# Side-chain swaps in a minibinder for a winged helix-turn-helix regulator

The target is a winged helix-turn-helix transcriptional regulator from Actinomycetota, possibly a single domain of the full protein.

Target sequence: MDSFLNLPSPDYDADDILVVSDSEQLRALADDARRRIVAILRERAATTTELAEAVGLAKGTVAHHLKVLEGAGLVKVVRTRRVRALTESFYGRVARLFVIKSTDDYSNMRIRLSPADAAAFQRRLDRLARDVQAAAVLKGEEYEFMATLYPTGDFT

Starting binder sequence: SEEEEAEELRKELKEVMREMKREFKRRSKGLSKEEKERVYEKLSESYMEDVYELIEEYGWEVIL

Modelled complex:
Amino acid sequence: MDSFLNLPSPDYDADDILVVSDSEQLRALADDARRRIVAILRERAATTTELAEAVGLAKGTVAHHLKVLEGAGLVKVVRTRRVRALTESFYGRVARLFVIKSTDDYSNMRIRLSPADAAAFQRRLDRLARDVQAAAVLKGEEYEFMATLYPTGDFT
Amino acid sequence: SEEEEAEELRKELKEVMREMKREFKRRSKGLSKEEKERVYEKLSESYMEDVYELIEEYGWEVIL
């Protein structure tokens, strides 16, 4: 009974709640692949190989993502296993719940859409991006434009 | 600021968890293992509701 909350119990120890406010942590969680990795780890500890298979990425790519997540303090090695001459690391998340500040702007939301609506909105985003690029000037304050709509999959 | 809100939320969440631990110890005194498990389940459900309400009241949300 190390946990006092009725939360999913993965096969490794983790804190109950992490309140995420650090910019490095927020940037680490903004990436789709890293969000998928963290979601898998909610259910169980996993190796780089298992995560690569689950998310459909090369092992080297997943190893990089794990370093970013670990450096931000979001995942950790929870156990190891000797396989012949190598040590295999199992990763887990540092907390069972991650909590972030809610946003009132709609630039970063999760929403369900029909495939037809998703396609229509993607075309509108593409049009907006073209309009922004067409308005570019040689002198002025620099801005970064970021807009995306993508399926998240069913992995929580 | 957002960081100040985060620290206040962390503090309040810790207080909720401490209260749950104290209440569990109080209610489970002298009970069998099976009875303690039932007390734990009921308290955990009640305090999880408090935790989610507190997060929402601060304007924060659970992700992942």

All structures and binding effects described here were computed, and none was measured.

## Round 1: Positions 13 and 60

The first round swapped L to F at position 13 and W to F at position 60. Binder L13, in the first helix, had rested against target I17. Binder W60, in the strand, had covered target V19, V99, I100 and K101, with a backbone hydrogen bond to S102.

After these swaps, predicted affinity was higher, and the design became the baseline. The binder repositioned, with F13 reaching target D16, I17 and L97, while F60 kept the packing partners of W60 but lost the hydrogen bond. Binder L9 and R10 moved from target V19 to I17, and binder K14 formed a salt bridge with target D16. Phenyl rings may have suited this largely nonpolar surface, though neither swap could be credited alone.

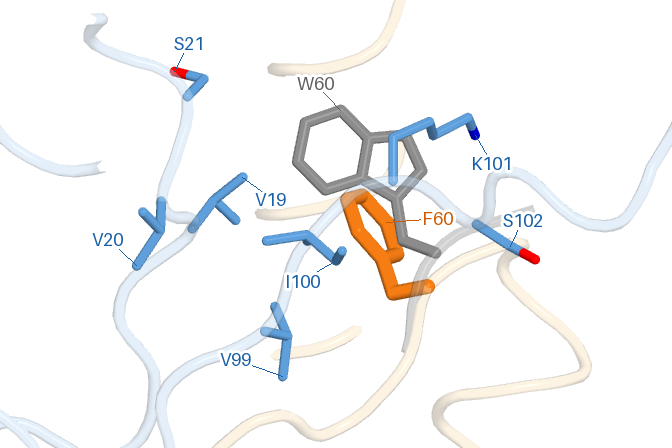
W to F at position 60 near target V19, V99, I100 and K101, with the old side chain gray, the new one orange and target residues blue. These views use one predicted model apiece and draw its polar contacts as dashes; the description keeps to bonds found in a majority of the models.

## Round 2: Positions 13 and 37

This round swapped F to H at position 13 and E to I at position 37. Binder F13 had touched target D16, I17 and L97, and binder E37, in the second helix, had touched target M1.

The pair was a likely setback for predicted binding and was dropped. H13 hydrogen-bonded to target D16 but lost L97, I37 found no lasting partner, and binder K14 lost its salt bridge. The new polar contact may have been poor compensation for those losses.

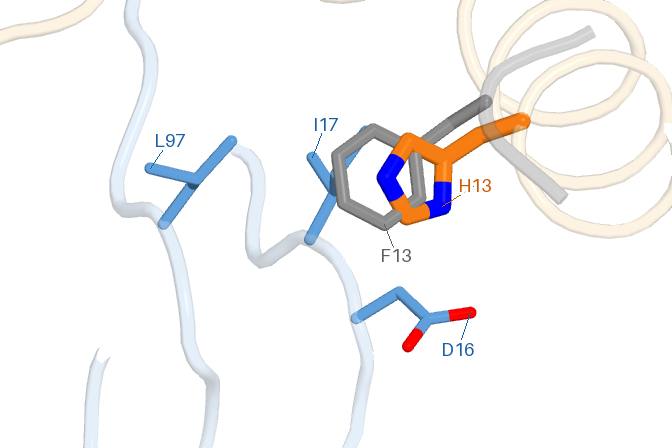
F to H at position 13, with target D16, I17 and L97.

## Round 3: Positions 10 and 37

The swaps were R to Y at position 10 and E to F at position 37. Binder R10 had hydrogen-bonded to the backbone of target I17, while binder E37 lay against target M1.

Modelled binding came out far weaker than for the baseline, and neither swap was kept. Y10 lay across target I17 and V19 and bonded to the V19 backbone, but F37 did not settle on the target. Binder F13 lost target L97, and the K14 salt bridge broke. A rigid ring may have fitted this strand edge less well than flexible arginine, although position 37 could also have been responsible.

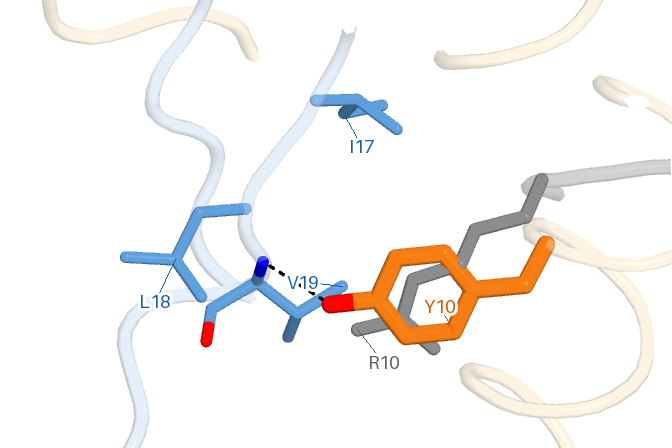
R to Y at position 10, with target I17, L18 and V19.

## Round 4: Positions 13 and 51

Here F to H at position 13 was paired with V to L at position 51. Binder F13 had spanned target D16, I17 and L97, while binder V51, in the second helix, only grazed L97.

In the model, the pair appeared to leave the binder worse at binding, so the baseline stood. L51 reached target I17, but H13 retained only D16, and binder R10 and K14 lost their polar links. Histidine had now lost target L97 in both of its designs, suggesting that it covered this patch less well than phenylalanine.

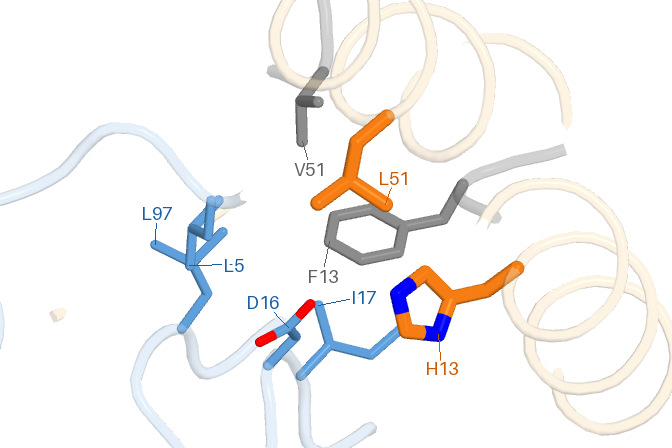
F to H at position 13 and V to L at position 51, with target L5, D16, I17 and L97.

## Round 5: Positions 17 and 63

This round swapped M to E at position 17 and I to L at position 63. Binder M17, in the first helix, had no persistent partner in the baseline. Binder I63, just past the strand, had touched target V20, F98 and I100 and paired backbones with F98.

With both swaps present, the binder's hold was predicted to tighten, making this the new baseline. L63 kept the backbone pairing and reached target L29, perhaps because leucine branches farther from the backbone. The binder moved again, returning its L9 and R10 to target V19 and its E2 to target K101. E17 sat near the similarly negative target D16, so its contacts offered no explanation for the gain.

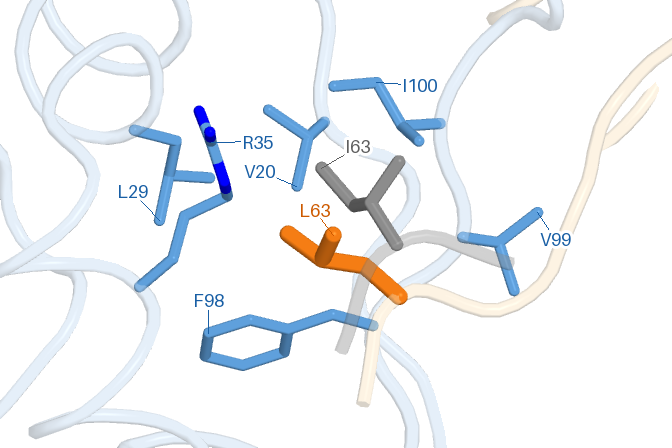
I to L at position 63, with target V20, L29, F98 and I100.

## Round 6: Position 40

The only swap was Y to H at position 40, in the second helix. Binder Y40 had lain against target M1, S3 and F4 and hydrogen-bonded to the S3 backbone.

After the swap, computed affinity was higher, and H40 joined the baseline. It kept target M1 and F4 while giving up S3 entirely. The smaller ring may have sat more comfortably against the target's N-terminal segment, but the contacts alone did not account for the improvement.

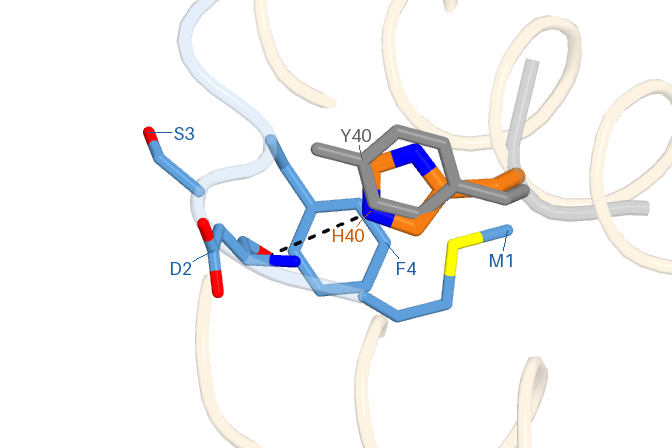
Y to H at position 40, with target M1, D2, S3 and F4.

## Round 7: Positions 24 and 63

The swaps were F to Y at position 24 and L to I at position 63. Binder F24, in the first helix, had brushed target M1 and F4, and binder L63 had nestled against target L29 and F98.

The combination was likely a step back in predicted binding and was discarded. Y24 brushed only target F4, while I63 kept the contacts of leucine and added I100. Either the extra hydroxyl or the altered branching could have carried the cost, and the contacts did not say which.

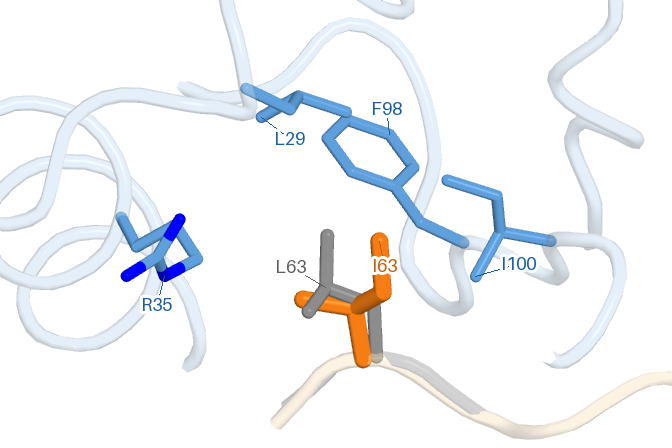
L to I at position 63, with target L29, R35, F98 and I100.

## Round 8: Position 21

This round swapped K to E at position 21, in the first helix. Binder K21 had made only glancing contact with target F4.

With the swap, predicted binding came out about equal to the baseline, which kept K21. E21 was just as marginal against target F4. Binder H40 traded target M1 for D2, and binder F60 lost its backbone bond to target S102. Charge probably mattered little at this peripheral position.

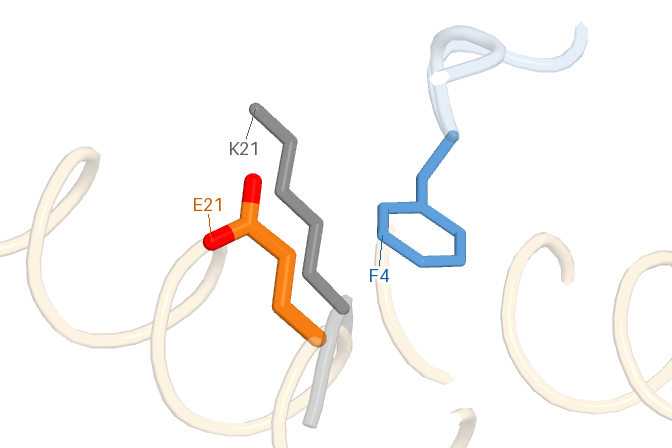
K to E at position 21, with target F4.

## Round 9: Position 62

The swap was V to F at position 62, in the strand. Binder V62 had rested on target L97.

In the model, this appeared to make the binder worse at binding, and valine stayed. F62 touched both target L97 and V99, so the wider contact brought no benefit. Valine favors strand geometry, and a bulky ring may have been harder to accommodate between the paired chains.

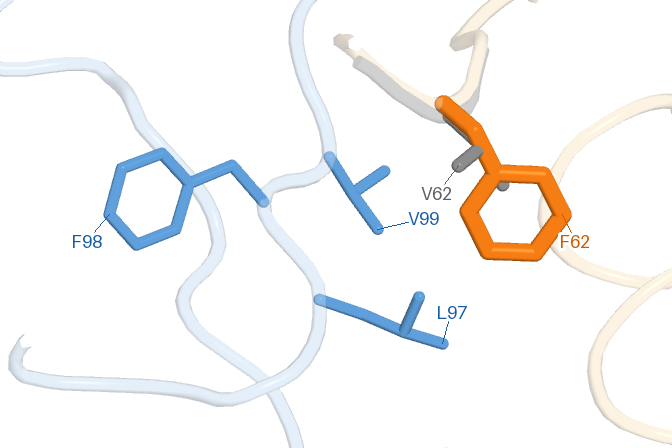
V to F at position 62, with target L97, F98 and V99.

## Round 10: Positions 5 and 17

This round swapped E to R at position 5 and E to R at position 17, both in the first helix. Binder E5 had formed a salt bridge with target K101, while binder E17 only skimmed target F4.

With both arginines present, the hold on the target was predicted to loosen sharply, and both were dropped. R5 hardly reached target K101. R17 formed a salt bridge with target D16 but also pressed against the positive R96. The binder shifted, pulling its L9 and R10 off target V19. Placing positive charges near K101 and R96 plausibly outweighed the new bridge.

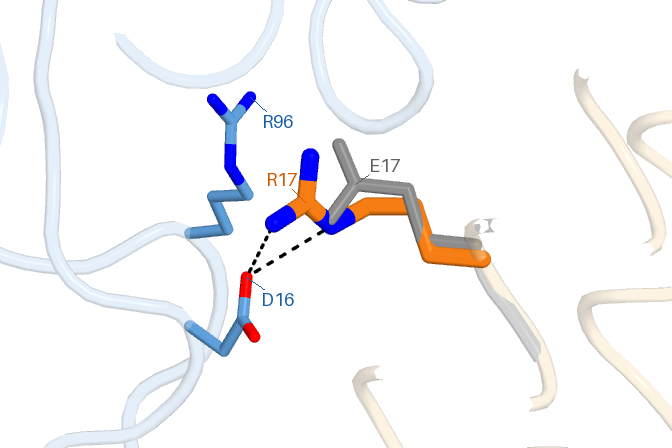
E to R at position 17, with target D16 and R96 and the old binder laid onto the new pose.

## Round 11: Position 13

The swap was F to Y at position 13. In the baseline of this round, binder F13 lay against target I17 and V19.

After the swap, predicted affinity was much lower, so F13 remained. Y13 kept both partners and hydrogen-bonded to the backbone of target I17, but binder V62 lost target L97. Accommodating a hydroxyl among these nonpolar residues may have cost more than the bond returned.

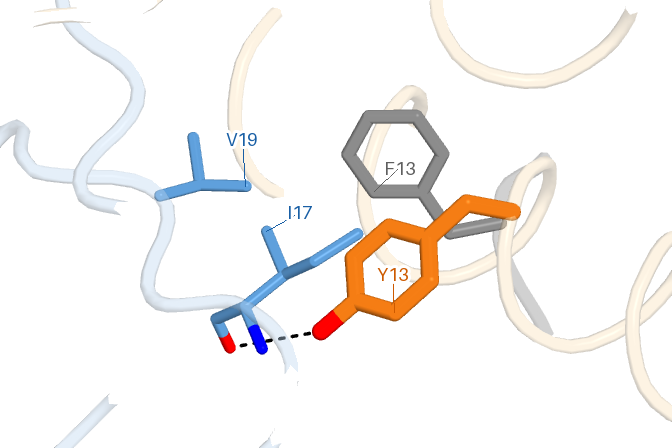
F to Y at position 13, with target I17 and V19.

## Round 12: Position 2

This round swapped E to D at position 2, near the start of the first helix. Binder E2 had leaned on target K101.

The swap was likely a wash for predicted binding, and the baseline kept E2. The shorter aspartate only just reached target K101. That contact was probably dispensable, at least while the negative charge remained.

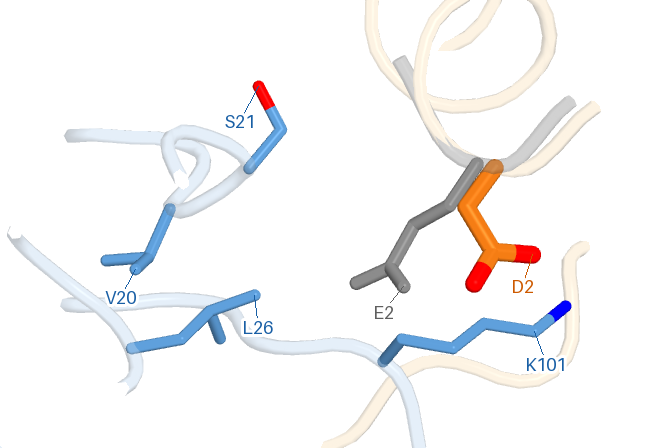
E to D at position 2, with target V20, S21, L26 and K101.

## Round 13: Positions 9 and 60

The swaps were L to F at position 9 and F to Y at position 60. Binder L9, in the first helix, had touched target V19. Binder F60 had covered target V19, V99, I100 and K101, with a backbone bond to S102.

Computed binding came out far weaker than for the baseline, and the pair was set aside. F9 spread over target I17 and V19, while Y60 kept its packing but lost the S102 bond. Binder R10 lost its grip on target V19, and binder E2 left K101. Enlarging both side chains may have crowded V19 at the expense of R10.

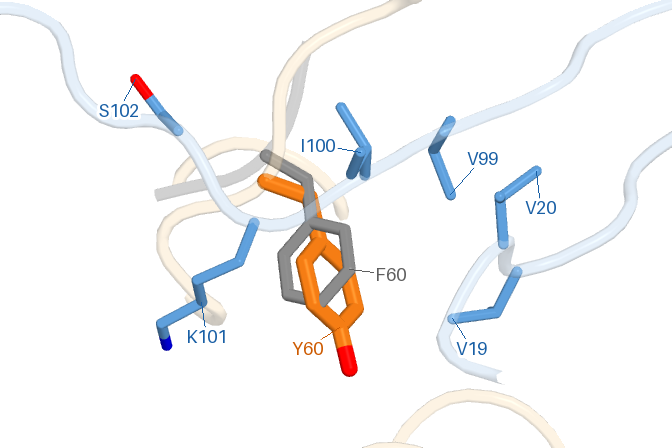
F to Y at position 60, with target V19, V99, I100, K101 and S102.

## Round 14: Positions 9 and 44

This round swapped L to I at position 9 and S to G at position 44. Binder L9 had sat against target V19, and binder S44, in the second helix, against target F4.

In the model, the swaps appeared to leave a poorer binder, and neither was carried forward. I9 still met target V19, but G44 only brushed F4 and N6. Losing the serine side chain may have loosened the packing, and both new residues are less favorable in helices than those they replaced.

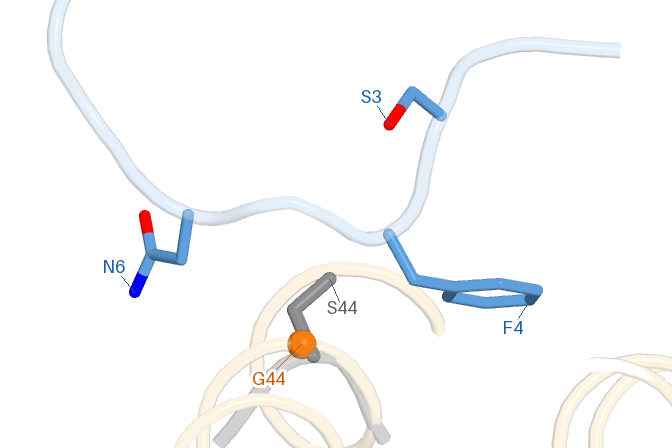
S to G at position 44, with target S3, F4 and N6.

## Round 15: Positions 9 and 37

The swaps were L to D at position 9 and E to A at position 37. Binder L9 had contacted target V19, and binder E37 had contacted target M1.

With these in place, the hold was expected to loosen greatly, so the baseline was unchanged. D9 stayed on target V19 and formed a salt bridge with K101, while A37 had no stable partner. Binder R10 lost its hydrogen bonds to target S21 and the V19 backbone. A carboxylate against valine was a plausible liability, though the loss of M1 could have contributed.

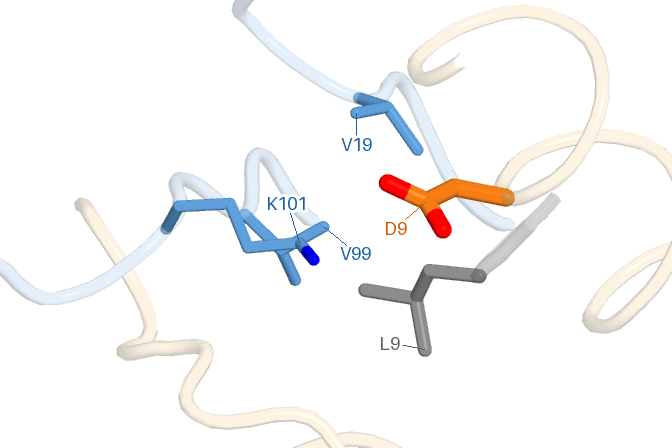
L to D at position 9, with target V19, V99 and K101.

## Round 16: Position 13

The swap was F to W at position 13, where the binder's phenyl ring had touched target I17 and V19.

After the swap, modelled affinity was far lower, and F13 was retained. W13 kept target I17 but exchanged V19 for L97, and binder F60 lost its backbone bond to target S102. Together with the histidine and tyrosine designs, this suggested a site suited to a wholly nonpolar ring of moderate size.

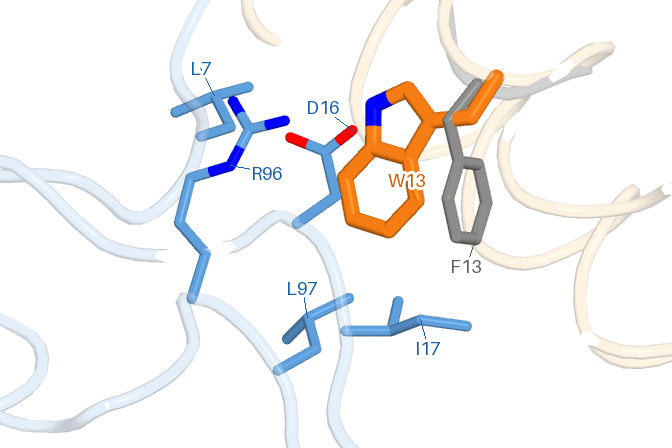
F to W at position 13, with target D16, I17, R96 and L97 and the old binder laid onto the new pose.

## Round 17: Positions 40 and 60

This round restored starting residues, swapping H to Y at position 40 and F to W at position 60. Binder H40 had touched target M1 and F4, and binder F60 had covered target V19 and V99 through K101.

The reversal was a likely setback for predicted binding and was not adopted. Y40 regained target S3 and its backbone bond, and W60 matched the contacts of F60. However, binder L9 lost target V19, and binder Y58 lost its backbone bond to target K101. The larger indole may have displaced its neighbors, but round 6 suggested that tyrosine alone could explain the decline.

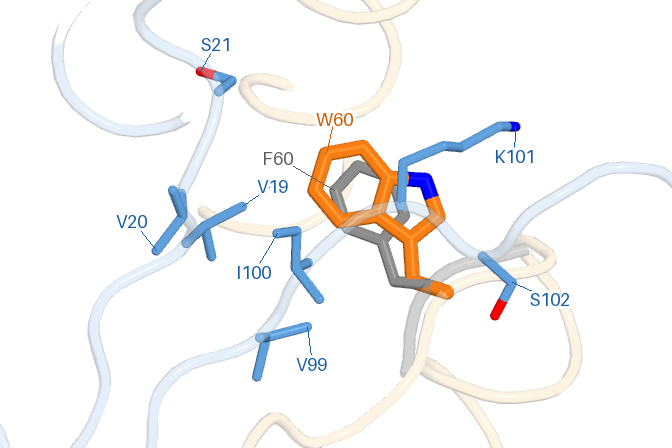
F to W at position 60, with target V19, V99, I100, K101 and S102.

## Round 18: Position 24

The swap was F to M at position 24. Binder F24 had only lightly touched target M1 and F4.

With methionine, predicted binding came out much weaker than for the baseline, which kept F24. M24 made no lasting contact. Binder H40 lost target M1 and F4, and binder L43 also lost F4, although binder E17 now reached it. The phenyl ring had probably supported the surface that held the target's N-terminus, despite its slight direct contact.

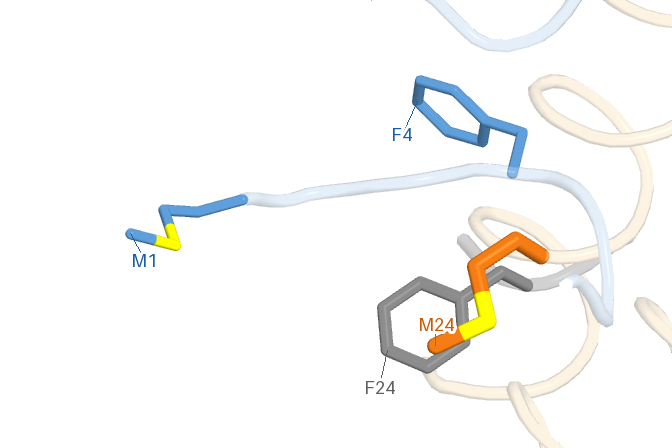
F to M at position 24, with target M1 and F4.

## Round 19: Positions 17 and 40

This round swapped E to A at position 17 and H to F at position 40. Binder E17 had grazed target F4, and binder H40 had rested against target M1 and F4.

In the model, the pair appeared to leave the binder worse at binding, and both swaps were dropped. A17 and F40 had the same partners as their predecessors, so the contacts left the decline unexplained. A preference for a small polar ring at position 40 would fit round 6, but the alanine could not be ruled out.

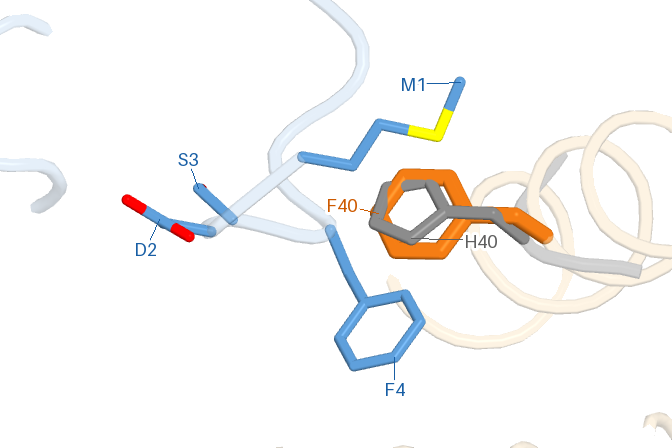
H to F at position 40, with target M1, D2, S3 and F4.

## The final design

The best design overall was the baseline set in round 6. It carried L to F at position 13, M to E at position 17, Y to H at position 40, W to F at position 60 and I to L at position 63. It was predicted to bind far better than the starting design, and its interface was modelled with confidence.

Final binder sequence: SEEEEAEELRKEFKEVEREMKREFKRRSKGLSKEEKERVHEKLSESYMEDVYELIEEYGFEVLL

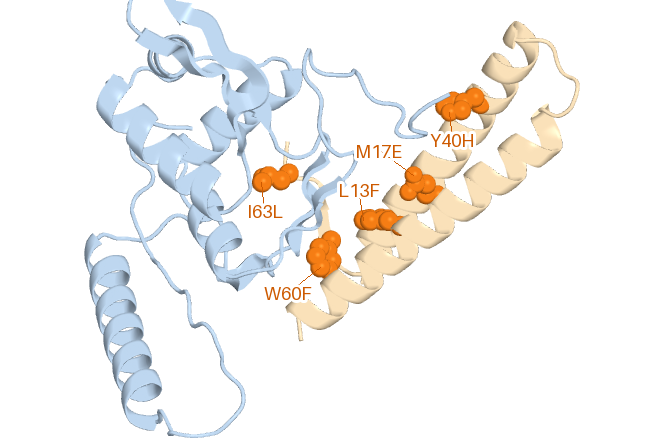
The whole final complex, with the target pale blue, the binder pale orange and side chains that differ from the start as orange spheres.

## What this target wants from a binder

The predictions favored a binder that paired backbones with target F98, I100 and S102, here through binder L63, E61 and G59. Around that pairing they favored closely fitted nonpolar side chains: binder F13 on target I17 and V19, L9 on V19, F60 over V19 and V99 through K101, V62 on L97, and L63 against L29 and F98. Swaps made alone supported F13 and V62, while the evidence for the others came from paired swaps.

The target's N-terminal segment, especially F4, offered a second anchor. Binder M20, H40, L43, S44 and Y47 gathered around F4, with M48 on target L5 through L7. The predictions favored histidine over tyrosine at position 40 and phenylalanine over methionine at position 24. The favored design also kept binder E5 opposite target K101, binder R10 bonded to target S21 and the V19 backbone, and binder E37 on target M1. Positions 2 and 21 tolerated the swaps tried there.

The clearest things to avoid were tyrosine or tryptophan at position 13, phenylalanine at position 62 and methionine at position 24. Paired swaps also argued against histidine at position 13, aspartate at position 9, and arginines facing target K101 and R96. New hydrogen bonds and salt bridges repeatedly accompanied weaker predicted binding, so the predictions favored preserving the nonpolar fit over adding polar contacts.